# Side-chain swaps in a nanobody against a Micromonospora carrier domain

The starting design is a 121-residue nanobody that sits on a mostly helical face of its target, a carrier domain-containing protein from Micromonospora. All structures and binding outcomes here come from computed models, not measurements.

Target: MPTRPELESMLTRLWSEKLNVTPIGVEDNFFALGGDSLLAADLLMDLYDRLGVEVDAAVLFLKPTIAELVDEVLAS

Starting design: QVQLVESGGGVVQPGRSLRLSCAASGFTLNDVLVGWYRQAPGKQRELVASIIIIADFINYADSVKGRFTISRDNSKNTMYLQMNSLKPEDTAVYYCAKLELEEGGNPWEYWGQGTQVTVSS

Here is the predicted structure of the unmutated complex.
């Protein structure tokens, strides 16, 4: 399992790539930055491919920041 | 106006199957997340299964993987939860829910009234 800083770095890159936005802060809201349901699904599939962690889509909709997603990954 | 109506609950013996229905009205299926939640007496509501409709991206809780299947019929604007190999631990009120983004990226939820599922011998 990656450390919190490693997860934050990885997710920052994924978010920047999917949203075509820089800079990305760990408290930025994915959907407020232009994310949508297709990008959300794509992000979660990439996360599974990289870490083997299955994060429920509802988590991202309700807790839409990198910091919150890292919390969910580390708690799994 | 958005409405979600659950049906199909009942009392069944362990090992049997039920299919729950969630009839939706007042919105067009596109960029939405819908799902099934359940709440047993004295417990917090938990997510059972969800789908991002446009992506056909489906998640299940570990406790139901391999036994429950979410599906939909767009012509009836209805989502289903097929529940096989039911266990007493599945006893709960089951709710259908819809999450969608409102303007500004703030999600919010719509819930149905719930349907009771009781699994007892």
């Amino acid at each position: 399992m990656p450390t919190r800083p490693e997860l934050e770095s990885m997710l920052t890159r994924l978010w920047s790539e999917k949203l075509n936005v820089t800079p990305i802060g760990v408290e930025d809201n994915f959907f407020a930055l232009g994310g949508d349901s297709l990008l959300a699904a794509d992000l979660l599939m990439d996360l599974y491919d990289r870490l083997g962690v299955e994060v429920d889509a509802a988590v991202l909709f309700l807790k839409p920041t990198i910091a919150e997603l890292v919390d969910e990954v580390l708690a799994s | 106006q958005v409405q979600l109506v659950e049906s199909g609950g009942g009392v069944v013996q362990p090992g049997r199957s039920l299919r729950l229905s969630c009839a939706a009205s007042g919105f067009t299926l596109n960029d939405v997340l819908v799902g099934w939640y359940r709440q047993a007496p004295g417990k917090q509501r938990e997510l059972v299964a969800s789908i991002i409709i446009i992506a056909d991206f489906i998640n299940y809780a570990d406790s139901v993987k391999g036994r429950f299947t979410i599906s939909r019929d767009n012509s009836k604007n209805t989502m289903y939860l097929q529940m096989n190999s039911l266990k007493p631990e599945d006893t709960a009120v089951y709710y259908c829910a819809k999450l969608e983004l409102e303007e500004g990226g703030n999600p919010w939820e719509y819930w149905g009234q719930g349907t009771q599922v009781t699994v007892s011998s």

Numbering runs sequentially along each chain, without an antibody scheme. Binder L33, L99, P107 and E109 cover a hydrophobic patch formed by target A57, A58, F61 and L62. In CDR2, binder I52, I54 and F57 lie along target S37 to M45, while binder K65 forms a salt bridge with target E54. Each variant is made from, and compared with, the best so far, called the working design.

## L99I + P107G

Problem: Is the L99I + P107G variant a stronger binder?

Solution: Yes, it is predicted to be stronger. In CDR3, I99 keeps leucine's contacts with target A58, F61 and L62. G107 only grazes target F61, where proline rested, and binder I52 now reaches that ring. The patch may repack more comfortably, though neither swap can be credited alone. Both carry forward.

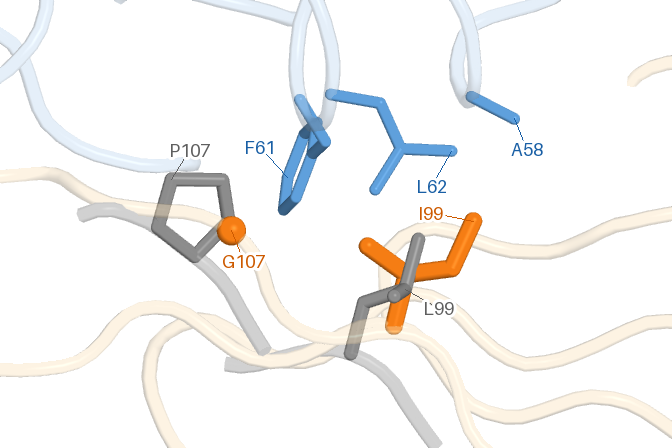
L99I + P107G beside target A58, F61 and L62, with old side chains gray, new ones orange and target residues blue. In every panel, a dashed line is a polar contact in that particular model; only those that persist from model to model count as bonds in the text.

## I54T

Problem: Would I54T make the binder better?

Solution: Probably not; predicted binding looks far worse. Binder I54 rests against target S37 and L38, and with threonine no reliable complex emerges. The shorter side chain may fail to cover that leucine.

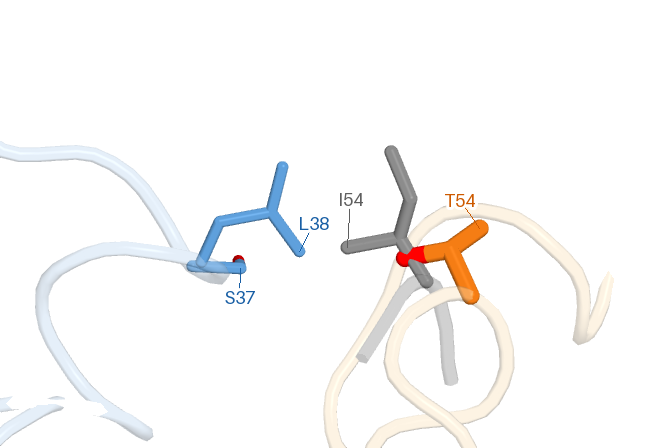
I54T overlaid on the earlier pose, near target S37 and L38.

## L33Y + S50G

Problem: Could you tell whether L33Y + S50G improves affinity?

Solution: Predicted affinity drops sharply. L33 in CDR1 nestles against target A57, A58 and F61, while binder S50 skims target D56. The variant has no convincing placement. Tyrosine may be too bulky, or glycine may loosen CDR2.

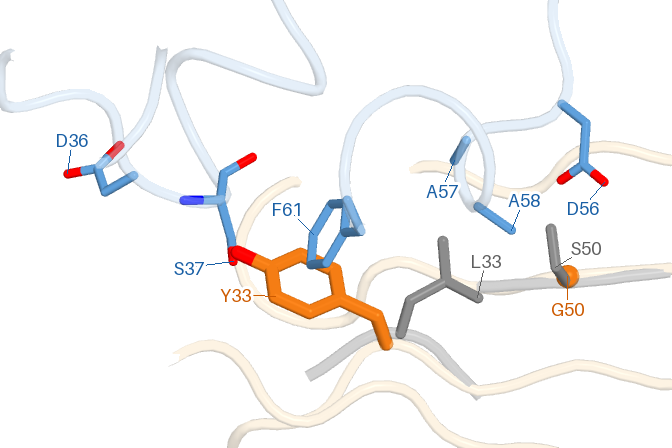
L33Y + S50G on the earlier pose, with target D56, A57, A58 and F61.

## F57Q

Problem: Does F57Q favor or disfavor binding?

Solution: It strongly disfavors modelled binding. Binder F57 covers target A41, L44 and M45, a nonpolar helical surface. Glutamine gives no dependable pose, plausibly because a polar amide is a poor substitute for the broad ring.

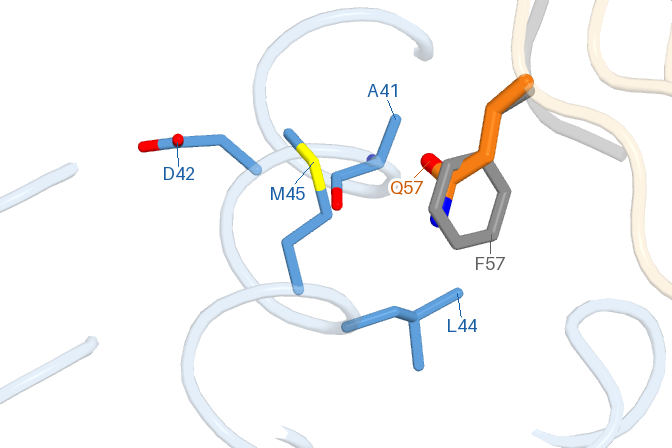
F57Q on the earlier pose, facing target A41, L44 and M45.

## S50N

Problem: Does S50N raise, lower or preserve binding?

Solution: It greatly lowers predicted binding. Binder S50 only brushes target D56, yet asparagine leaves the docking uncertain. So faint a contact explains little, though there may be no room for a larger residue.

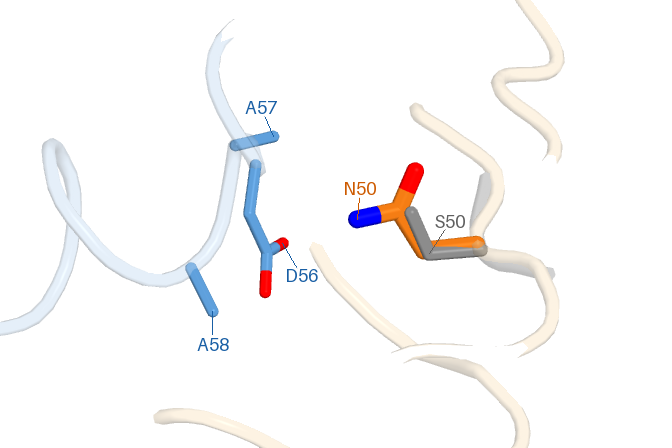
S50N on the earlier pose, near target D56, A57 and A58.

## D31V + L101F

Problem: Would D31V + L101F bind more weakly than the working design, or more strongly?

Solution: Much more weakly, the prediction suggests. Binder D31 lightly touches target D36 and S37, and binder L101 meets target F31 and F61. The variant finds no settled position. Another ring might crowd those aromatics, but losing the aspartate could also matter.

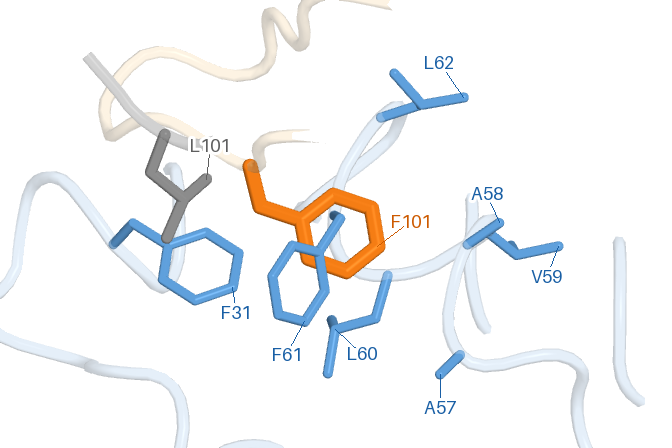
L101F on the earlier pose, beside target F31, F61 and L62.

## F57R

Problem: Is the F57R variant a stronger binder?

Solution: No, it is predicted to be far weaker. Arginine replaces the ring lying on target A41, L44 and M45, and no trustworthy complex results. As with glutamine, the likely lesson is that length cannot replace a nonpolar face here.

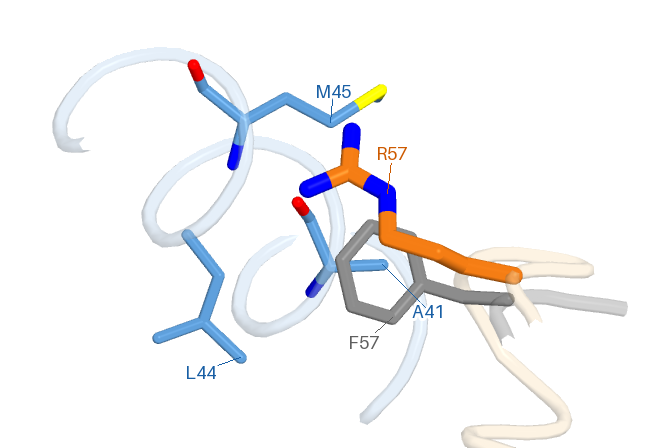
F57R on the earlier pose, against target A41, L44 and M45.

## I52V + L101H

Problem: Would I52V + L101H make the binder better?

Solution: Probably not; computed binding looks worse. Binder I52 reaches target S37, A41, A57 and F61, whereas valine, one carbon smaller, keeps only the serine. Binder H101 retains leucine's contacts with target F31 and F61, and binder S50 gains a hydrogen bond to target D56. Lost packing seems the likelier cause, although histidine's polarity may contribute.

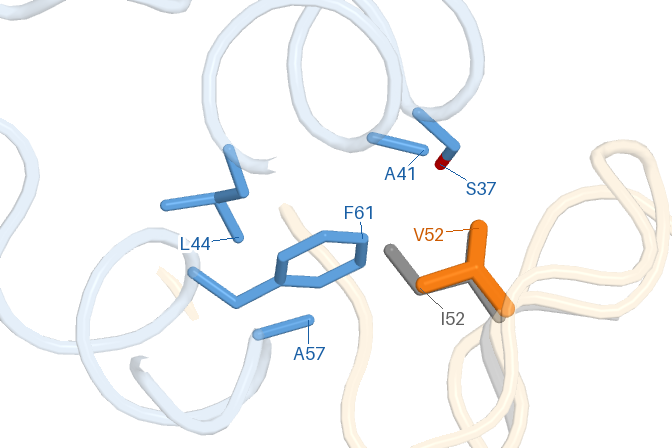
I52V among target S37, A41, A57 and F61.

## E109L

Problem: Can you say whether E109L improves affinity?

Solution: Expected affinity falls steeply. E109 in CDR3 leans on target L62, and the leucine variant cannot be placed with confidence. That contact does not explain the loss, since two leucines normally pack well.

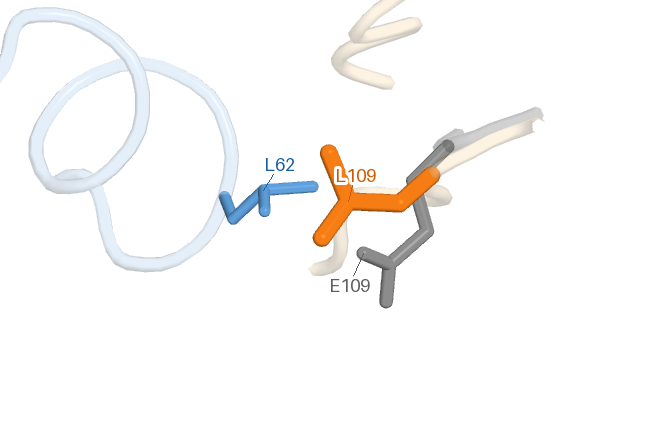
E109L on the earlier pose, next to target L62.

## L29P

Problem: Does L29P favor or disfavor binding?

Solution: It favors predicted binding and joins the working design. Neither residue at this CDR1 position keeps contact with the target. Elsewhere, binder V32 gains packing against target S37, binder N59 loses its hydrogen bond to the target A57 backbone, and binder L101 leaves target F61. Proline restricts the backbone, so it may help by shaping the loop.

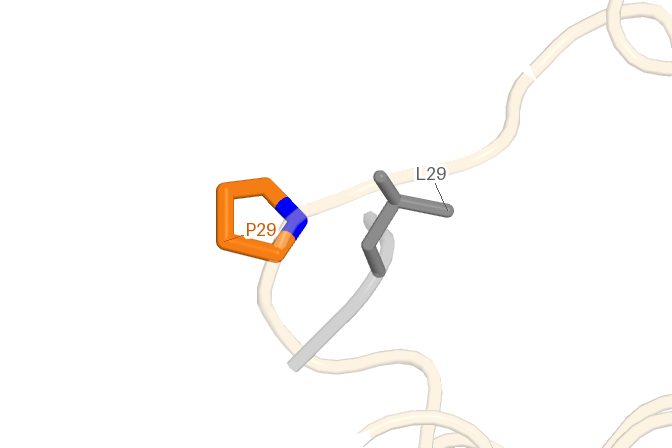
L29P, with the old binder laid onto the new pose.

## D56N

Problem: Does D56N raise, lower or preserve binding?

Solution: It roughly preserves modelled binding. Binder position 56 in CDR2 has no lasting target contact as either aspartate or asparagine, so its charge seems unimportant. The swap is not kept.

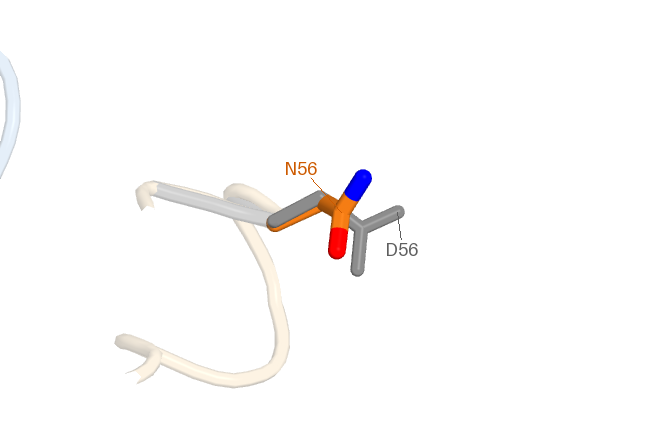
The binder's D56N swap, with no target residue close enough to show.

## G107Q + W108F

Problem: Would G107Q + W108F bind more weakly than the working design, or more strongly?

Solution: More weakly, by prediction. Where glycine grazes target F61 and L62, binder Q107 presses on both and hydrogen-bonds to the former's backbone. However, binder F108 loses tryptophan's light touch on target L62, and the binder G105 backbone loses a hydrogen bond to target N29. The local gains may come at the expense of the loop's overall fit.

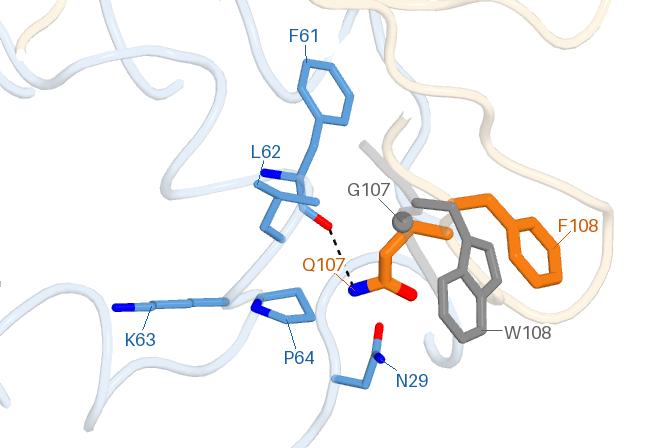
G107Q + W108F near target N29, F61 and L62.

## I52H + W108D

Problem: Is the I52H + W108D variant a stronger binder?

Solution: No, it is computed to be much weaker. Binder I52 fits among target S37, A41, A57 and F61, and binder W108 skirts target L62. The variant has no reliable pose. Polar histidine probably suits that largely nonpolar niche poorly, though the new aspartate may share the blame.

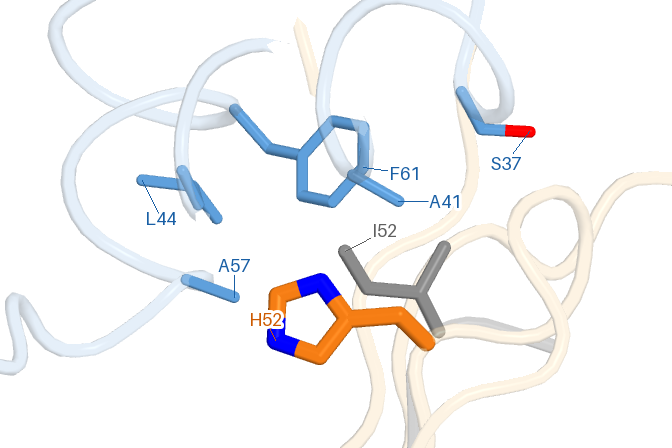
I52H on the earlier pose, among target S37, A41, A57 and F61.

## G107P + E109L

Problem: Would G107P + E109L make the binder better?

Solution: Probably not; predicted binding looks unchanged, and neither swap is kept. Binder P107 lies more fully on target F61 and L62 than glycine does, and binder L109 keeps glutamate's contact with target L62. Binder N59 regains its hydrogen bond to the target A57 backbone, while binder G105 loses its bond to target N29. E109L, so costly earlier, is tolerated alongside binder P29 and P107, suggesting that its effect depends on loop context.

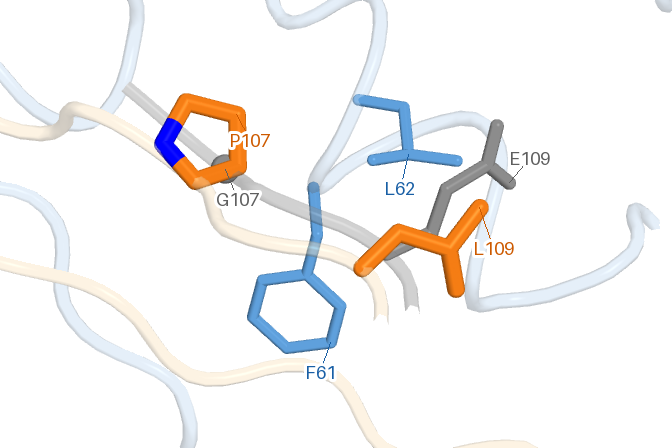
G107P + E109L against target F61 and L62.

## L33D

Problem: Could you tell whether L33D improves affinity?

Solution: Modelled affinity drops heavily. Leucine sits against target A57, A58 and F61, and aspartate yields no credible complex. Burying a charge against side chains that cannot pair with it is probably expensive.

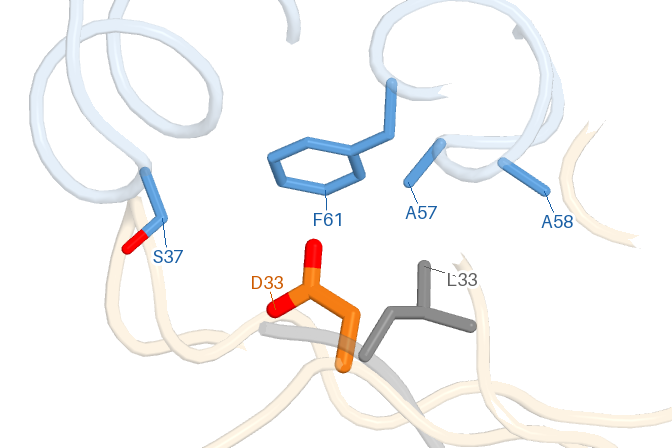
L33D on the earlier pose, facing target A57, A58 and F61.

## G104W + W108N

Problem: Does G104W + W108N favor or disfavor binding?

Solution: It strongly disfavors predicted binding. Binder G104 just reaches target N29 and A32, and binder W108 brushes target L62. The variant's placement is uncertain. These slight contacts explain little, but replacing a flexible glycine and removing a large ring could reshape CDR3.

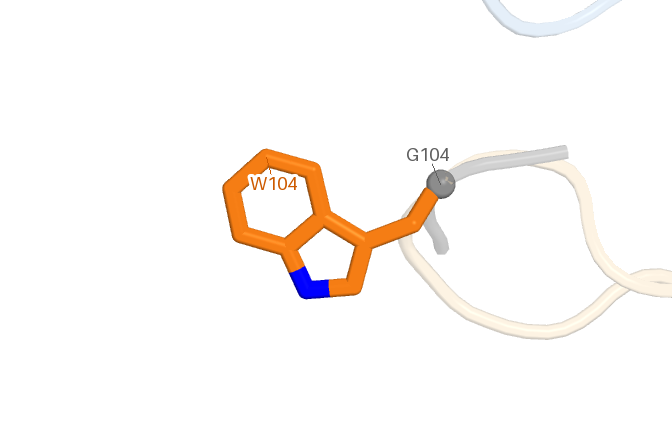
G104W overlaid on the earlier pose.

## V32I

Problem: Does V32I raise, lower or preserve binding?

Solution: It lowers computed binding by a wide margin. V32 in CDR1 touches target S37 and F61, and isoleucine leaves no well-defined pose. Both are hydrophobic, so the extra carbon may overfill a tight space.

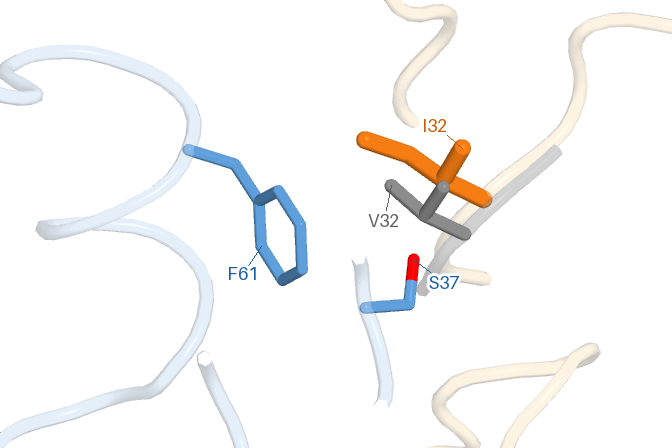
V32I beside target S37 and F61.

## L33H + A55F

Problem: Would L33H + A55F bind more weakly than the working design, or more strongly?

Solution: It is expected to bind far more weakly. Binder L33 covers target A57, A58 and F61, while binder A55 grazes target L38 and A41. The variant does not dock convincingly. Histidine may be too polar for the first site, or phenylalanine too large for the second.

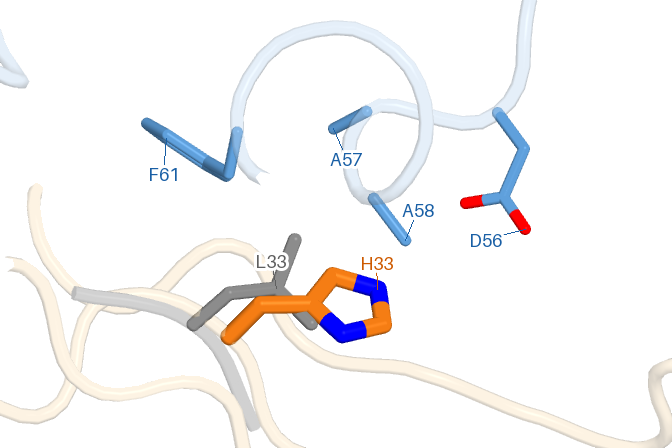
L33H near target A57, A58 and F61.

## I54E + E102D

Problem: Is the I54E + E102D variant a stronger binder?

Solution: Yes, it is predicted to be stronger, and both swaps are kept. The binder's new E54 retains isoleucine's packing against target L38 and turns the contact with target S37 into a hydrogen bond. Binder position 102 has no steady contact before or after, while binder L101 regains target F61. Unlike threonine, glutamate may be long enough to both pack and bond, though its contribution is not isolated.

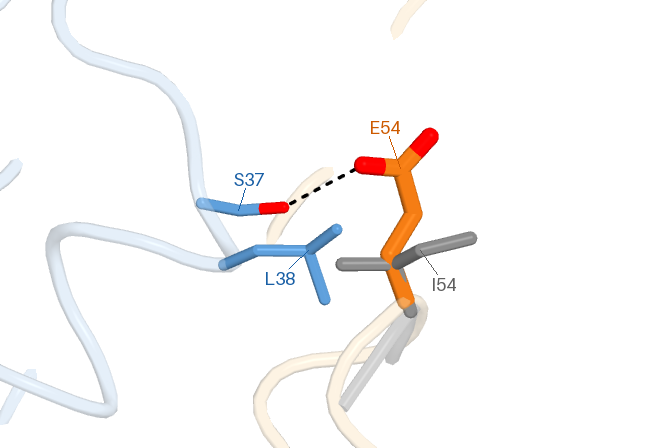
I54E beside target S37 and L38.

## The resulting design

The best design overall carries L29P + I54E + L99I + E102D + P107G. It is predicted to bind far better than the start, with a confidently modelled interface.

Final design: QVQLVESGGGVVQPGRSLRLSCAASGFTPNDVLVGWYRQAPGKQRELVASIIIEADFINYADSVKGRFTISRDNSKNTMYLQMNSLKPEDTAVYYCAKIELDEGGNGWEYWGQGTQVTVSS

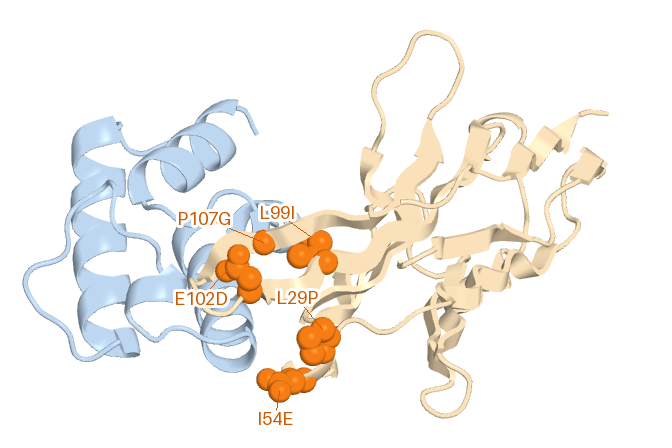
The whole final complex, with the target pale blue, the binder pale orange and side chains that differ from the start as orange spheres.

## What this target wants

The predictions favor a closely fitted hydrophobic center. Binder V32, L33, I52, I99 and L101 surround target F61 with aliphatic side chains, and binder F57 lays an aromatic ring over target A41 and M45.

Around that center, they favor polar partners: binder E54 for target S37, binder Y37 for target D56, binder K65 for target E54, and the binder G105 backbone for target N29. Binder P29 and G107 may help through loop shape.

They argue against polar or charged replacements at binder positions 33, 52 and 57, extra bulk at 32 and 50, and threonine at 54. Leucine at binder position 109 is tolerated only in some settings, and added CDR3 contacts need not improve predicted binding when others are lost.